The starting design was a 71-residue minibinder set against a Comamonadaceae protein annotated as propeptide, PepSY and peptidase M4.

Target sequence: MPRLTLRALLRTAALAAAALACVPGGPVSAAEQDAARRGVLSGQLKPLNSIIADIGRQYGGRVIEVESKRGRKGELRYEITVIDARGEKHEVLVDAASGAVVAQEREWATQPVPLAQMARYIRQLEQKYGTRVVNAEFERDGQGKAVYEVKLSERPAGEMKLLLDVRTGEVLHPPVPAAAQVAPKSMAVVLESLRPKFSGLVLEVELETDHRRRPYYSVELQQPNGFKLELEVDAATLEVTRQKVDDD

Starting binder: DEPRFRWRIDERDQVYLEVRLGDRVATVRIDEDDPRRTYEEADREGRLRGMSPDTRREYAEQLSHYLGLDR

The predicted pose of the binder on its target:
């Protein structure tokens, strides 16, 4: 007797949200069929045949396979395999509502490398740039591309930063000094620089550091008029980059 | 097991819908002018045998989804 795997099928609720109102058991009426069709006609999903055509043009090739997937929020996505003009396969993840490419699956599936491969990458970088690697960190960008963010030492006190493609080992751009970040000025210097333009009592001052943006000071002042003034000050140039009055 | 739906397009641009349920696979060539008839023929030929009502509804949604907006 065939074993019905209905328990796994009970997890199709997100995909079945568009299916004929997910009506259990009974014959599907014309009204129920029309309701499901209206959901598609409302423009909530792009027709799959249109997506196939668009992806084929975008990659200059032929789509050969599509599989439906659900994202973490239940959104419908298509995993599409396209063969380009060179005969190479590309696996891409496409949002069904917009038809936009969310990620290429090859890059989505790329994982950190084993010890031997990492040692090879590090050795090649040290030979190429003539200095030591001091940090390597696996990251994915917003499009799912897998990279190593690599920091190289530079005498006497600098660091260089580059991105290494995890899959190929290629350097994606030349190393840049960590001196796209200049050393932050001291907190006292920043506060003195604000004094000619701003007044008030200091409620908070904090150096904010995020390796992906320039360091800045966040300064909160209570002004004589009773409102709070919030400032963001570039820690290197001392320029006020954001100013907001909180008038509760 | 959860059913898995896969579209395949061959070298002559013929479109197929494959449904995999465990070890079973049902593959149906899509008549883009009449996707409902495609479903009815698959059912009549026994290719949908053993599928739950929910799985059959999902199969119909896949067909409607492919072509429904163009009609």
């Amino acid at each position: 007797m065939p074993r019905l795997t209905l328990r796994a099928l009970l997890r199709t609720a997100a995909l079945a949200a568009a299916a004929l109102a997910c009506v259990p058991g009974g014959p599907v009426s014309a009204a129920e069929q029309d309701a499901a069709r209206r959901g598609v006609l409302s423009g909530q999903l792009k027709p799959l045949n249109s997506i196939i055509a668009d992806i084929g043009r975008q990659y200059g090739g032929r789509v050969i396979e599509v599989e439906s997937k659900r994202g973490r929020k239940g959104e419908l996505r298509y995993e599409i395999t396209v063969i380009d003009a060179r005969g190479e396969k590309h696996e891409v993840l496409v949002d069904a509502a917009s038809g936009a490419v969310v990620a290429q699956e090859r890059e989505w599936a790329t994982q950190p490398v084993p010890l031997a491969q990492m040692a090879r990458y590090i050795r090649q970088l040290e030979q190429k740039y003539g200095t030591r690697v001091v940090n390597a960190e696996f990251e994915r960008d917003g499009q799912g591309k897998a990279v190593y963010e690599v920091k190289l030492s530079e005498r006497p006190a600098g660091e260089m930063k580059l991105l290494l493609d995890v899959r190929t080992g290629e350097v994606l751009h030349p190393p840049v000094p960590a001196a796209a970040q200049v050393a932050p000025k001291s907190m006292a210097v920043v506060l003195e620089s604000l004094r000619p333009k701003f007044s008030g009592l200091v409620l908070e001052v904090e150096l904010e550091t995020d390796h992906r943006r320039r360091p800045y000071y966040s300064v909160e002042l209570q002004q004589p008029n009773g409102f709070k003034l919030e400032l963001e000050v570039d820690a290197a140039t001392l320029e006020v980059t954001r100013q907001k009055v909180d008038d509760d | 097991d959860e059913p898995r739906f896969r579209w395949r397009i061959d070298e002559r641009d013929q479109v197929y819908l494959e449904v995999r349920l465990g070890d079973r696979v049902a593959t149906v060539r899509i008549d883009e002018d009449d996707p409902r008839r495609t479903y009815e023929e698959a059912d009549r030929e026994g290719r949908l045998r053993g599928m739950s009502p929910d799985t059959r509804r999902e199969y119909a949604e896949q067909l409607s989804h492919y072509l429904g907006l163009d009609r």

The binder's first strand ran alongside a target strand, with Trp7 and Ile9 forming backbone hydrogen bonds to target Val66 and Ile64. Binder Arg6 and Arg8 made salt bridges to target Glu65. From the binder's second helix, His65 rested against target Leu45, and Tyr66 against Leu48, Asn49 and Ile52.

All structures and binding effects described here were computed, and none is an experimental finding. Each mutant was compared with the parent sequence, meaning the best design up to that point.

## Mutant 1: D13G

The swap D13G, in the binder's second strand, left predicted affinity essentially unchanged. Neither aspartate nor glycine kept steady contact with the target, and although the binder shifted, the parent sequence was retained.

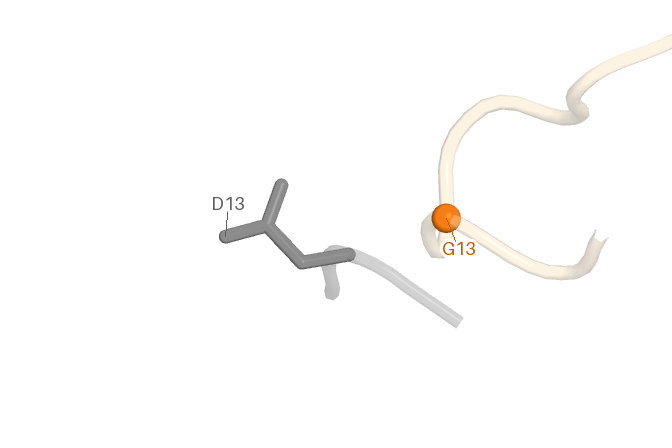
D13G, with the old side chain gray and the new residue orange; target residues, blue in these close-ups, are too distant to appear here. In every panel, a dashed line is a polar contact in that particular model; the text goes by what most predictions agree on, which may be fewer bonds.

## Mutant 2: I9L

Predicted affinity decreased with I9L, in the first strand. Ile9 had packed against target Val63 and Ile64, whereas the leucine mutant could not be placed reliably. Isoleucine's β-branched side chain favors strands, so its shape may have helped sustain the pairing.

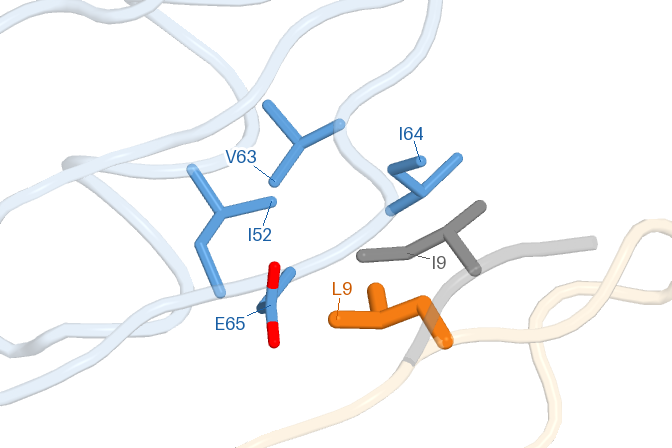
I9L beside target Ile52, Val63, Ile64 and Glu65.

## Mutant 3: R8L

R8L gave higher predicted affinity and entered the parent sequence. This first-strand position exchanged a salt bridge with target Glu65 for packing against the same residue, and the binder repositioned. Exposed salt bridges compete with water, and covering the glutamate's methylene groups may have been worth more.

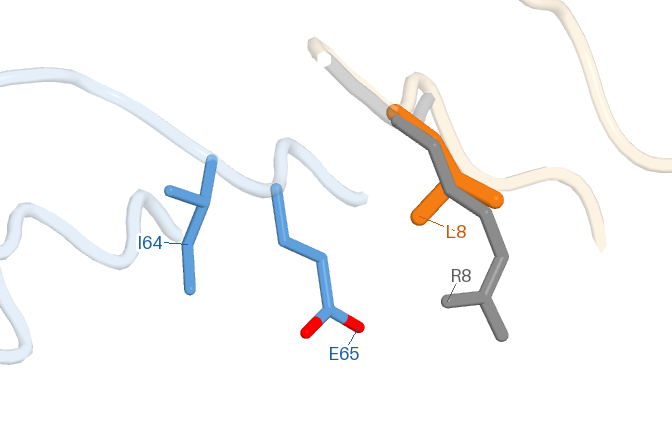
R8L near target Ile64 and Glu65, with the old binder overlaid on the new pose.

## Mutant 4: L8F

L8F was inferior by the score. Phenylalanine lay against target Glu65 as leucine had, but the binder moved and its Arg6 stopped packing on that glutamate. The larger ring may have crowded a surface the two side chains shared.

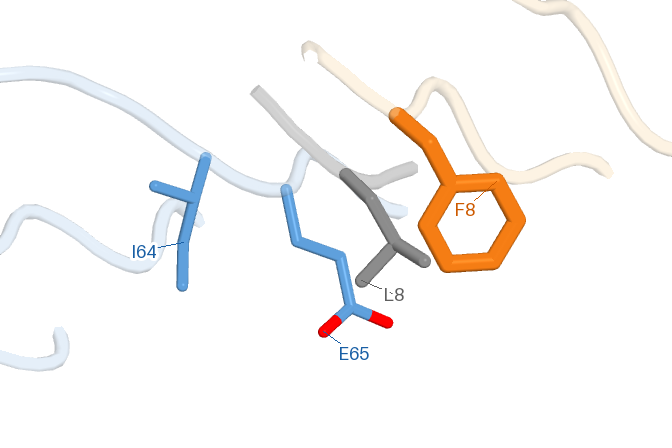
L8F beside target Ile64 and Glu65.

## Mutant 5: W7Y

With W7Y, predicted affinity was lower. Tyrosine preserved the packing on target Leu48 and Val66 and the backbone bond to Val66, while binder Phe5 even gained a backbone bond to target Ser68. These contacts did not explain the loss, though tryptophan's broader ring may have covered the hydrophobic patch better.

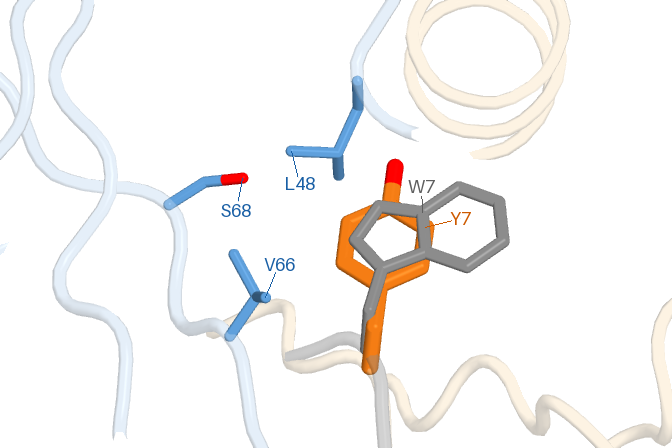
W7Y with target Leu48, Val66 and Ser68, overlaid in the new pose.

## Mutant 6: E61I

In the second helix, E61I decreased predicted affinity. Glu61 had grazed target Arg70, while isoleucine found no steady partner, and binder Tyr66 lost its backbone bond to target Leu48. Even a loose attraction between opposite charges may have helped position the helix.

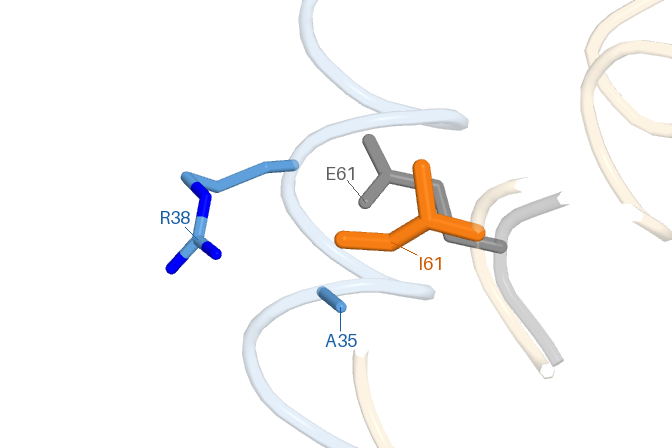
E61I with target Ala35 and Arg38, overlaid in the new pose.

## Mutant 7: I9F

The I9F mutant had lower predicted affinity than the parent sequence. Phenylalanine kept the contacts with target Val63 and Ile64 and also reached Ile52, with the binder displaced. Together with I9L, this suggested that isoleucine's shape mattered more than hydrophobic bulk.

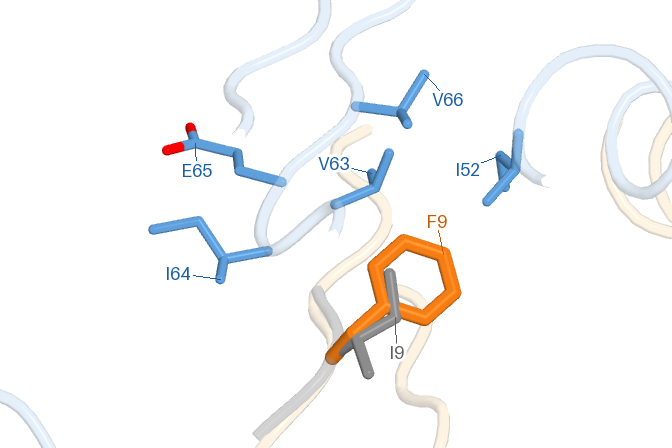
I9F among target Ile52, Val63 and Ile64, overlaid in the new pose.

## Mutant 8: Y66R

Predicted affinity decreased sharply with Y66R. Tyr66, in the second helix, had engaged target Leu48 and Asn49 through both packing and backbone hydrogen bonds; with arginine, no dependable binding arrangement emerged. A flexible, charged chain was probably a poor substitute for a ring against leucine.

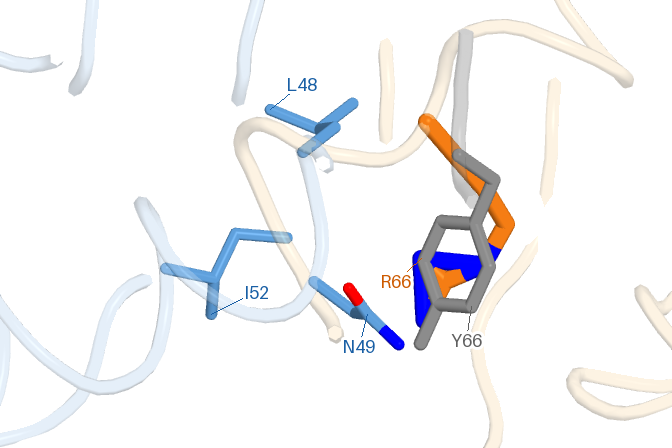
Y66R laid onto the earlier pose, beside target Leu48, Asn49 and Ile52.

## Mutant 9: E61Y

E61Y proved far inferior by the score. Glutamate's faint contact with target Arg70 gave way to tyrosine packing on target Val40, and in the altered pose binder His65 gained a hydrogen bond to target Tyr78. As with isoleucine, removing the negative charge may have been costly, although the contacts did not account for so large a drop.

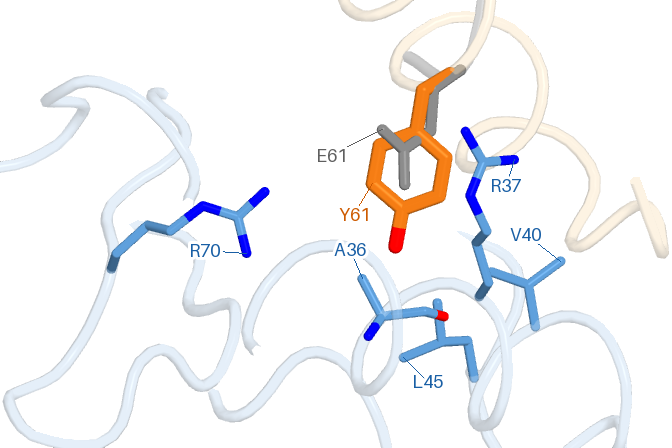
E61Y with target Val40, Leu45 and Arg70, overlaid in the new pose.

## Mutant 10: Y66L

Y66L lowered predicted affinity. Leucine still touched target Leu48 but lost the Asn49 packing and the backbone bonds to both residues. A new salt bridge from binder Asp70 to target Arg70 did not compensate. The milder loss than with arginine suggested that hydrophobicity supplied part of what tyrosine offered.

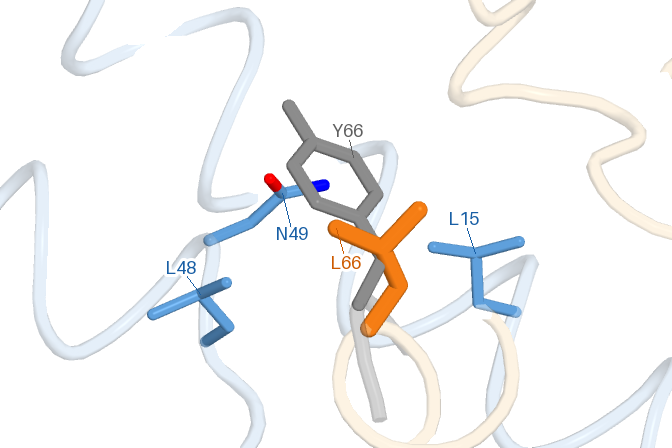
Y66L near target Leu15, Leu48 and Asn49, overlaid in the new pose.

## Mutant 11: L8I

Predicted affinity was lower after the swap L8I. Leucine's packing on target Glu65 disappeared, and isoleucine only brushed target Ile64. Of the residues tried here, leucine seemed to offer the best reach, with neither excess bulk nor a branch next to the backbone.

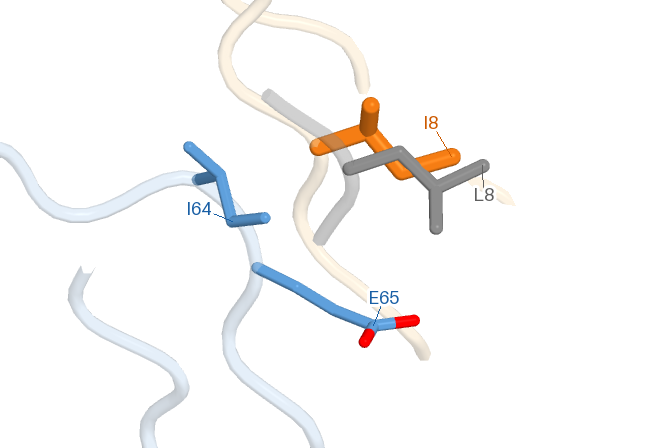
L8I beside target Ile64 and Glu65.

## Mutant 12: Q62E

Q62E, in the second helix, increased predicted affinity and joined R8L in the parent sequence. Both glutamine and glutamate hydrogen-bonded to target Ser68, but the binder resettled and Phe5 gained a backbone bond to that serine. A carboxylate is a stronger acceptor than an amide and may have steadied this end of the strand pairing.

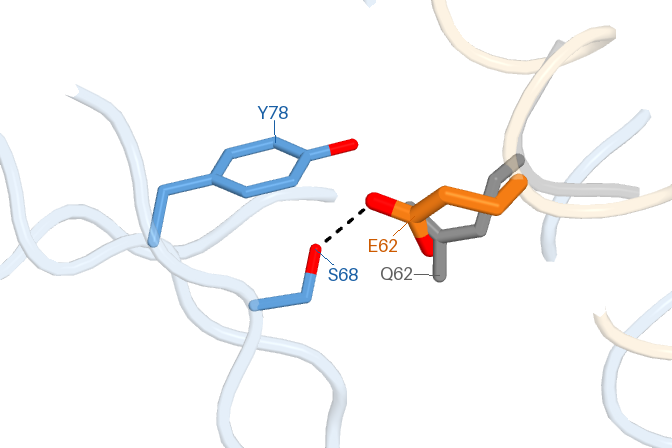
Q62E with target Ser68 and Tyr78, overlaid in the new pose.

## Mutant 13: H65N

By the score, H65N was inferior to the new parent sequence. Asparagine maintained the backbone bond to target Leu48 but gave up histidine's packing on target Leu45 and Leu76. The small polar amide probably could not span those leucines as the ring had.

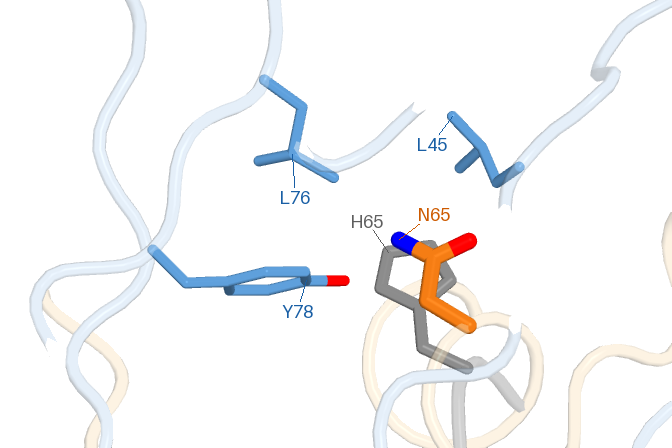
H65N with target Leu45, Leu76 and Tyr78, overlaid in the new pose.

## Mutant 14: L69D

L69D, in the loop after the second helix, was superior by the score and was carried forward. Leucine had made no lasting target contact, whereas aspartate lightly touched target Leu10 and Arg11 as the binder shifted. Attraction to the arginine may have helped, but such marginal contacts left the explanation uncertain.

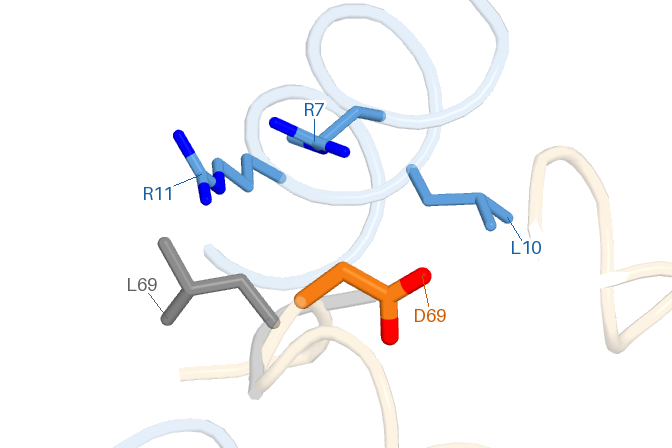
L69D near target Arg7, Leu10 and Arg11, overlaid in the new pose.

## Mutant 15: D13G

Repeated on the updated parent sequence, D13G again made no appreciable difference to predicted affinity and was not kept. Asp13's glancing contact with target Arg62 vanished, as did the packing that binder Ile9 by then made on target Ile52. Neither appeared decisive.

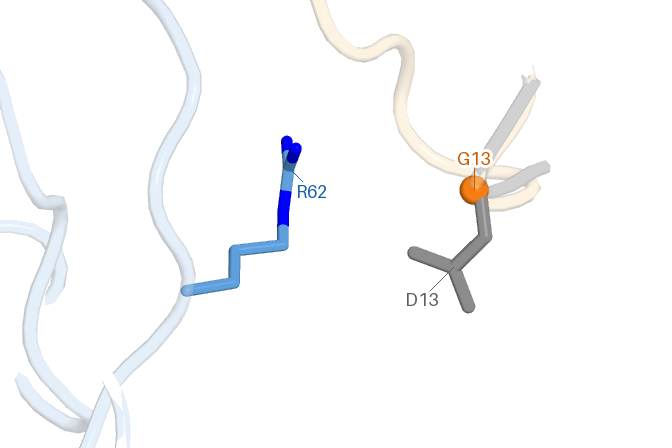
D13G beside target Arg62.

## Mutant 16: D70P

Predicted affinity held about level with D70P, so aspartate stayed. Asp70 had no consistent partner, and proline merely skimmed target Ser42. This loop position apparently tolerated both a lost charge and a stiffer backbone.

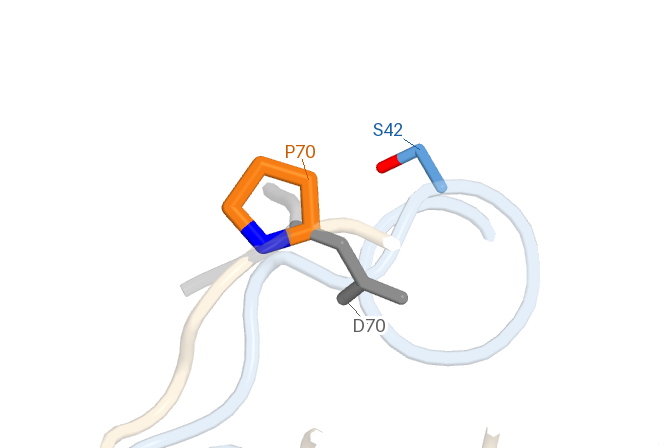
D70P near target Ser42, overlaid in the new pose.

## Mutant 17: L67F

Much lower predicted affinity followed L67F, in the second helix. Leucine had lain at the fringe of target Pro47 and Asn49, and phenylalanine added only a slight touch on Val40. However, binder Ile9 lost its packing on target Ile52, and binder Tyr66 its backbone bond to target Leu48. The bulkier ring may have unseated the wider interface.

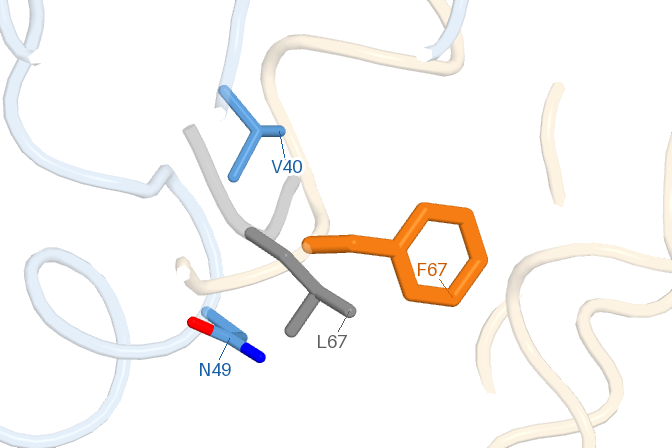
L67F with target Val40 and Asn49, overlaid in the new pose.

## Mutant 18: E62D

E62D caused a large decrease in predicted affinity. Glu62 had hydrogen-bonded to target Ser68, while the aspartate mutant's placement was uncertain. Aspartate keeps the charge but is one methylene shorter than glutamate or glutamine, so reach was probably the first requirement here.

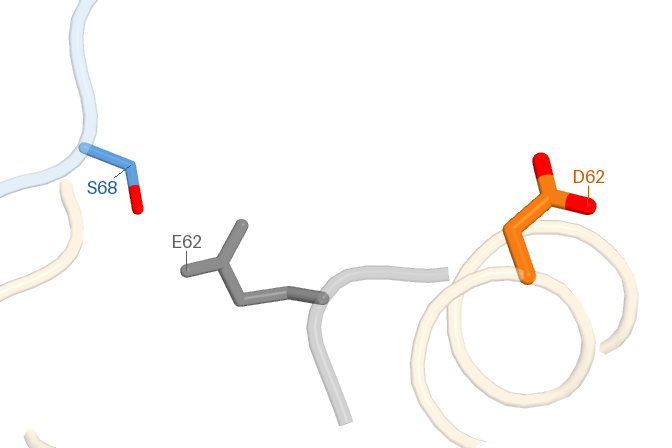
E62D laid onto the earlier pose, beside target Ser68.

## The resulting design

The best design combined R8L, Q62E and L69D. Its predicted affinity was far higher than that of the starting design, and its interface was modelled with confidence.

Final binder: DEPRFRWLIDERDQVYLEVRLGDRVATVRIDEDDPRRTYEEADREGRLRGMSPDTRREYAEELSHYLGDDR

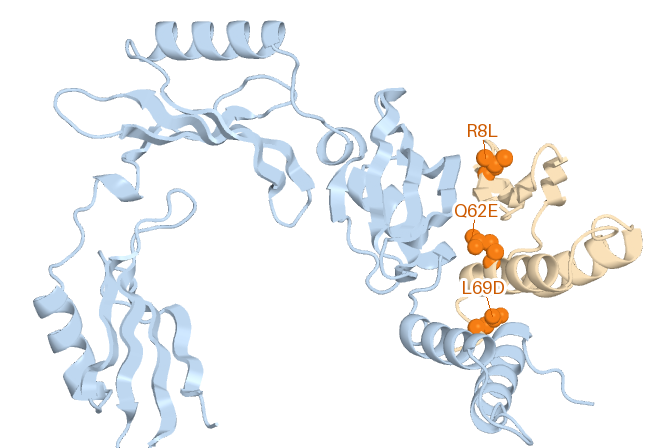
The final complex, with the target pale blue, the binder pale orange and the side chains from R8L, Q62E and L69D as orange spheres.

The predictions favored a binder strand hydrogen-bonded along the target's Arg62 to Ser68 stretch, with closely fitted side chains. Binder Trp7 supplied a broad ring for target Leu48 and Val66, and Ile9 a β-branched group for Ile52, Val63 and Ile64. Target Glu65 was best met by packing from Leu8 and a salt bridge from Arg6.

On the binder's second helix, they favored rings at His65, against target Leu45 and Leu76, and at Tyr66, against Leu48 and Asn49. Acidic residues suited the surroundings: Glu61 ended in a salt bridge with target Arg70, Glu62 was long enough to reach target Ser68, and aspartate was preferred to leucine at loop position 69.

The swaps at binder positions 13 and 70 mattered little. The predictions argued against phenylalanine at 8, 9 or 67, exchanging leucine and isoleucine at 8 or 9, a smaller ring at 7, removing the ring at 65 or 66, replacing the acid at 61 with a hydrophobic group, and shortening the side chain at 62.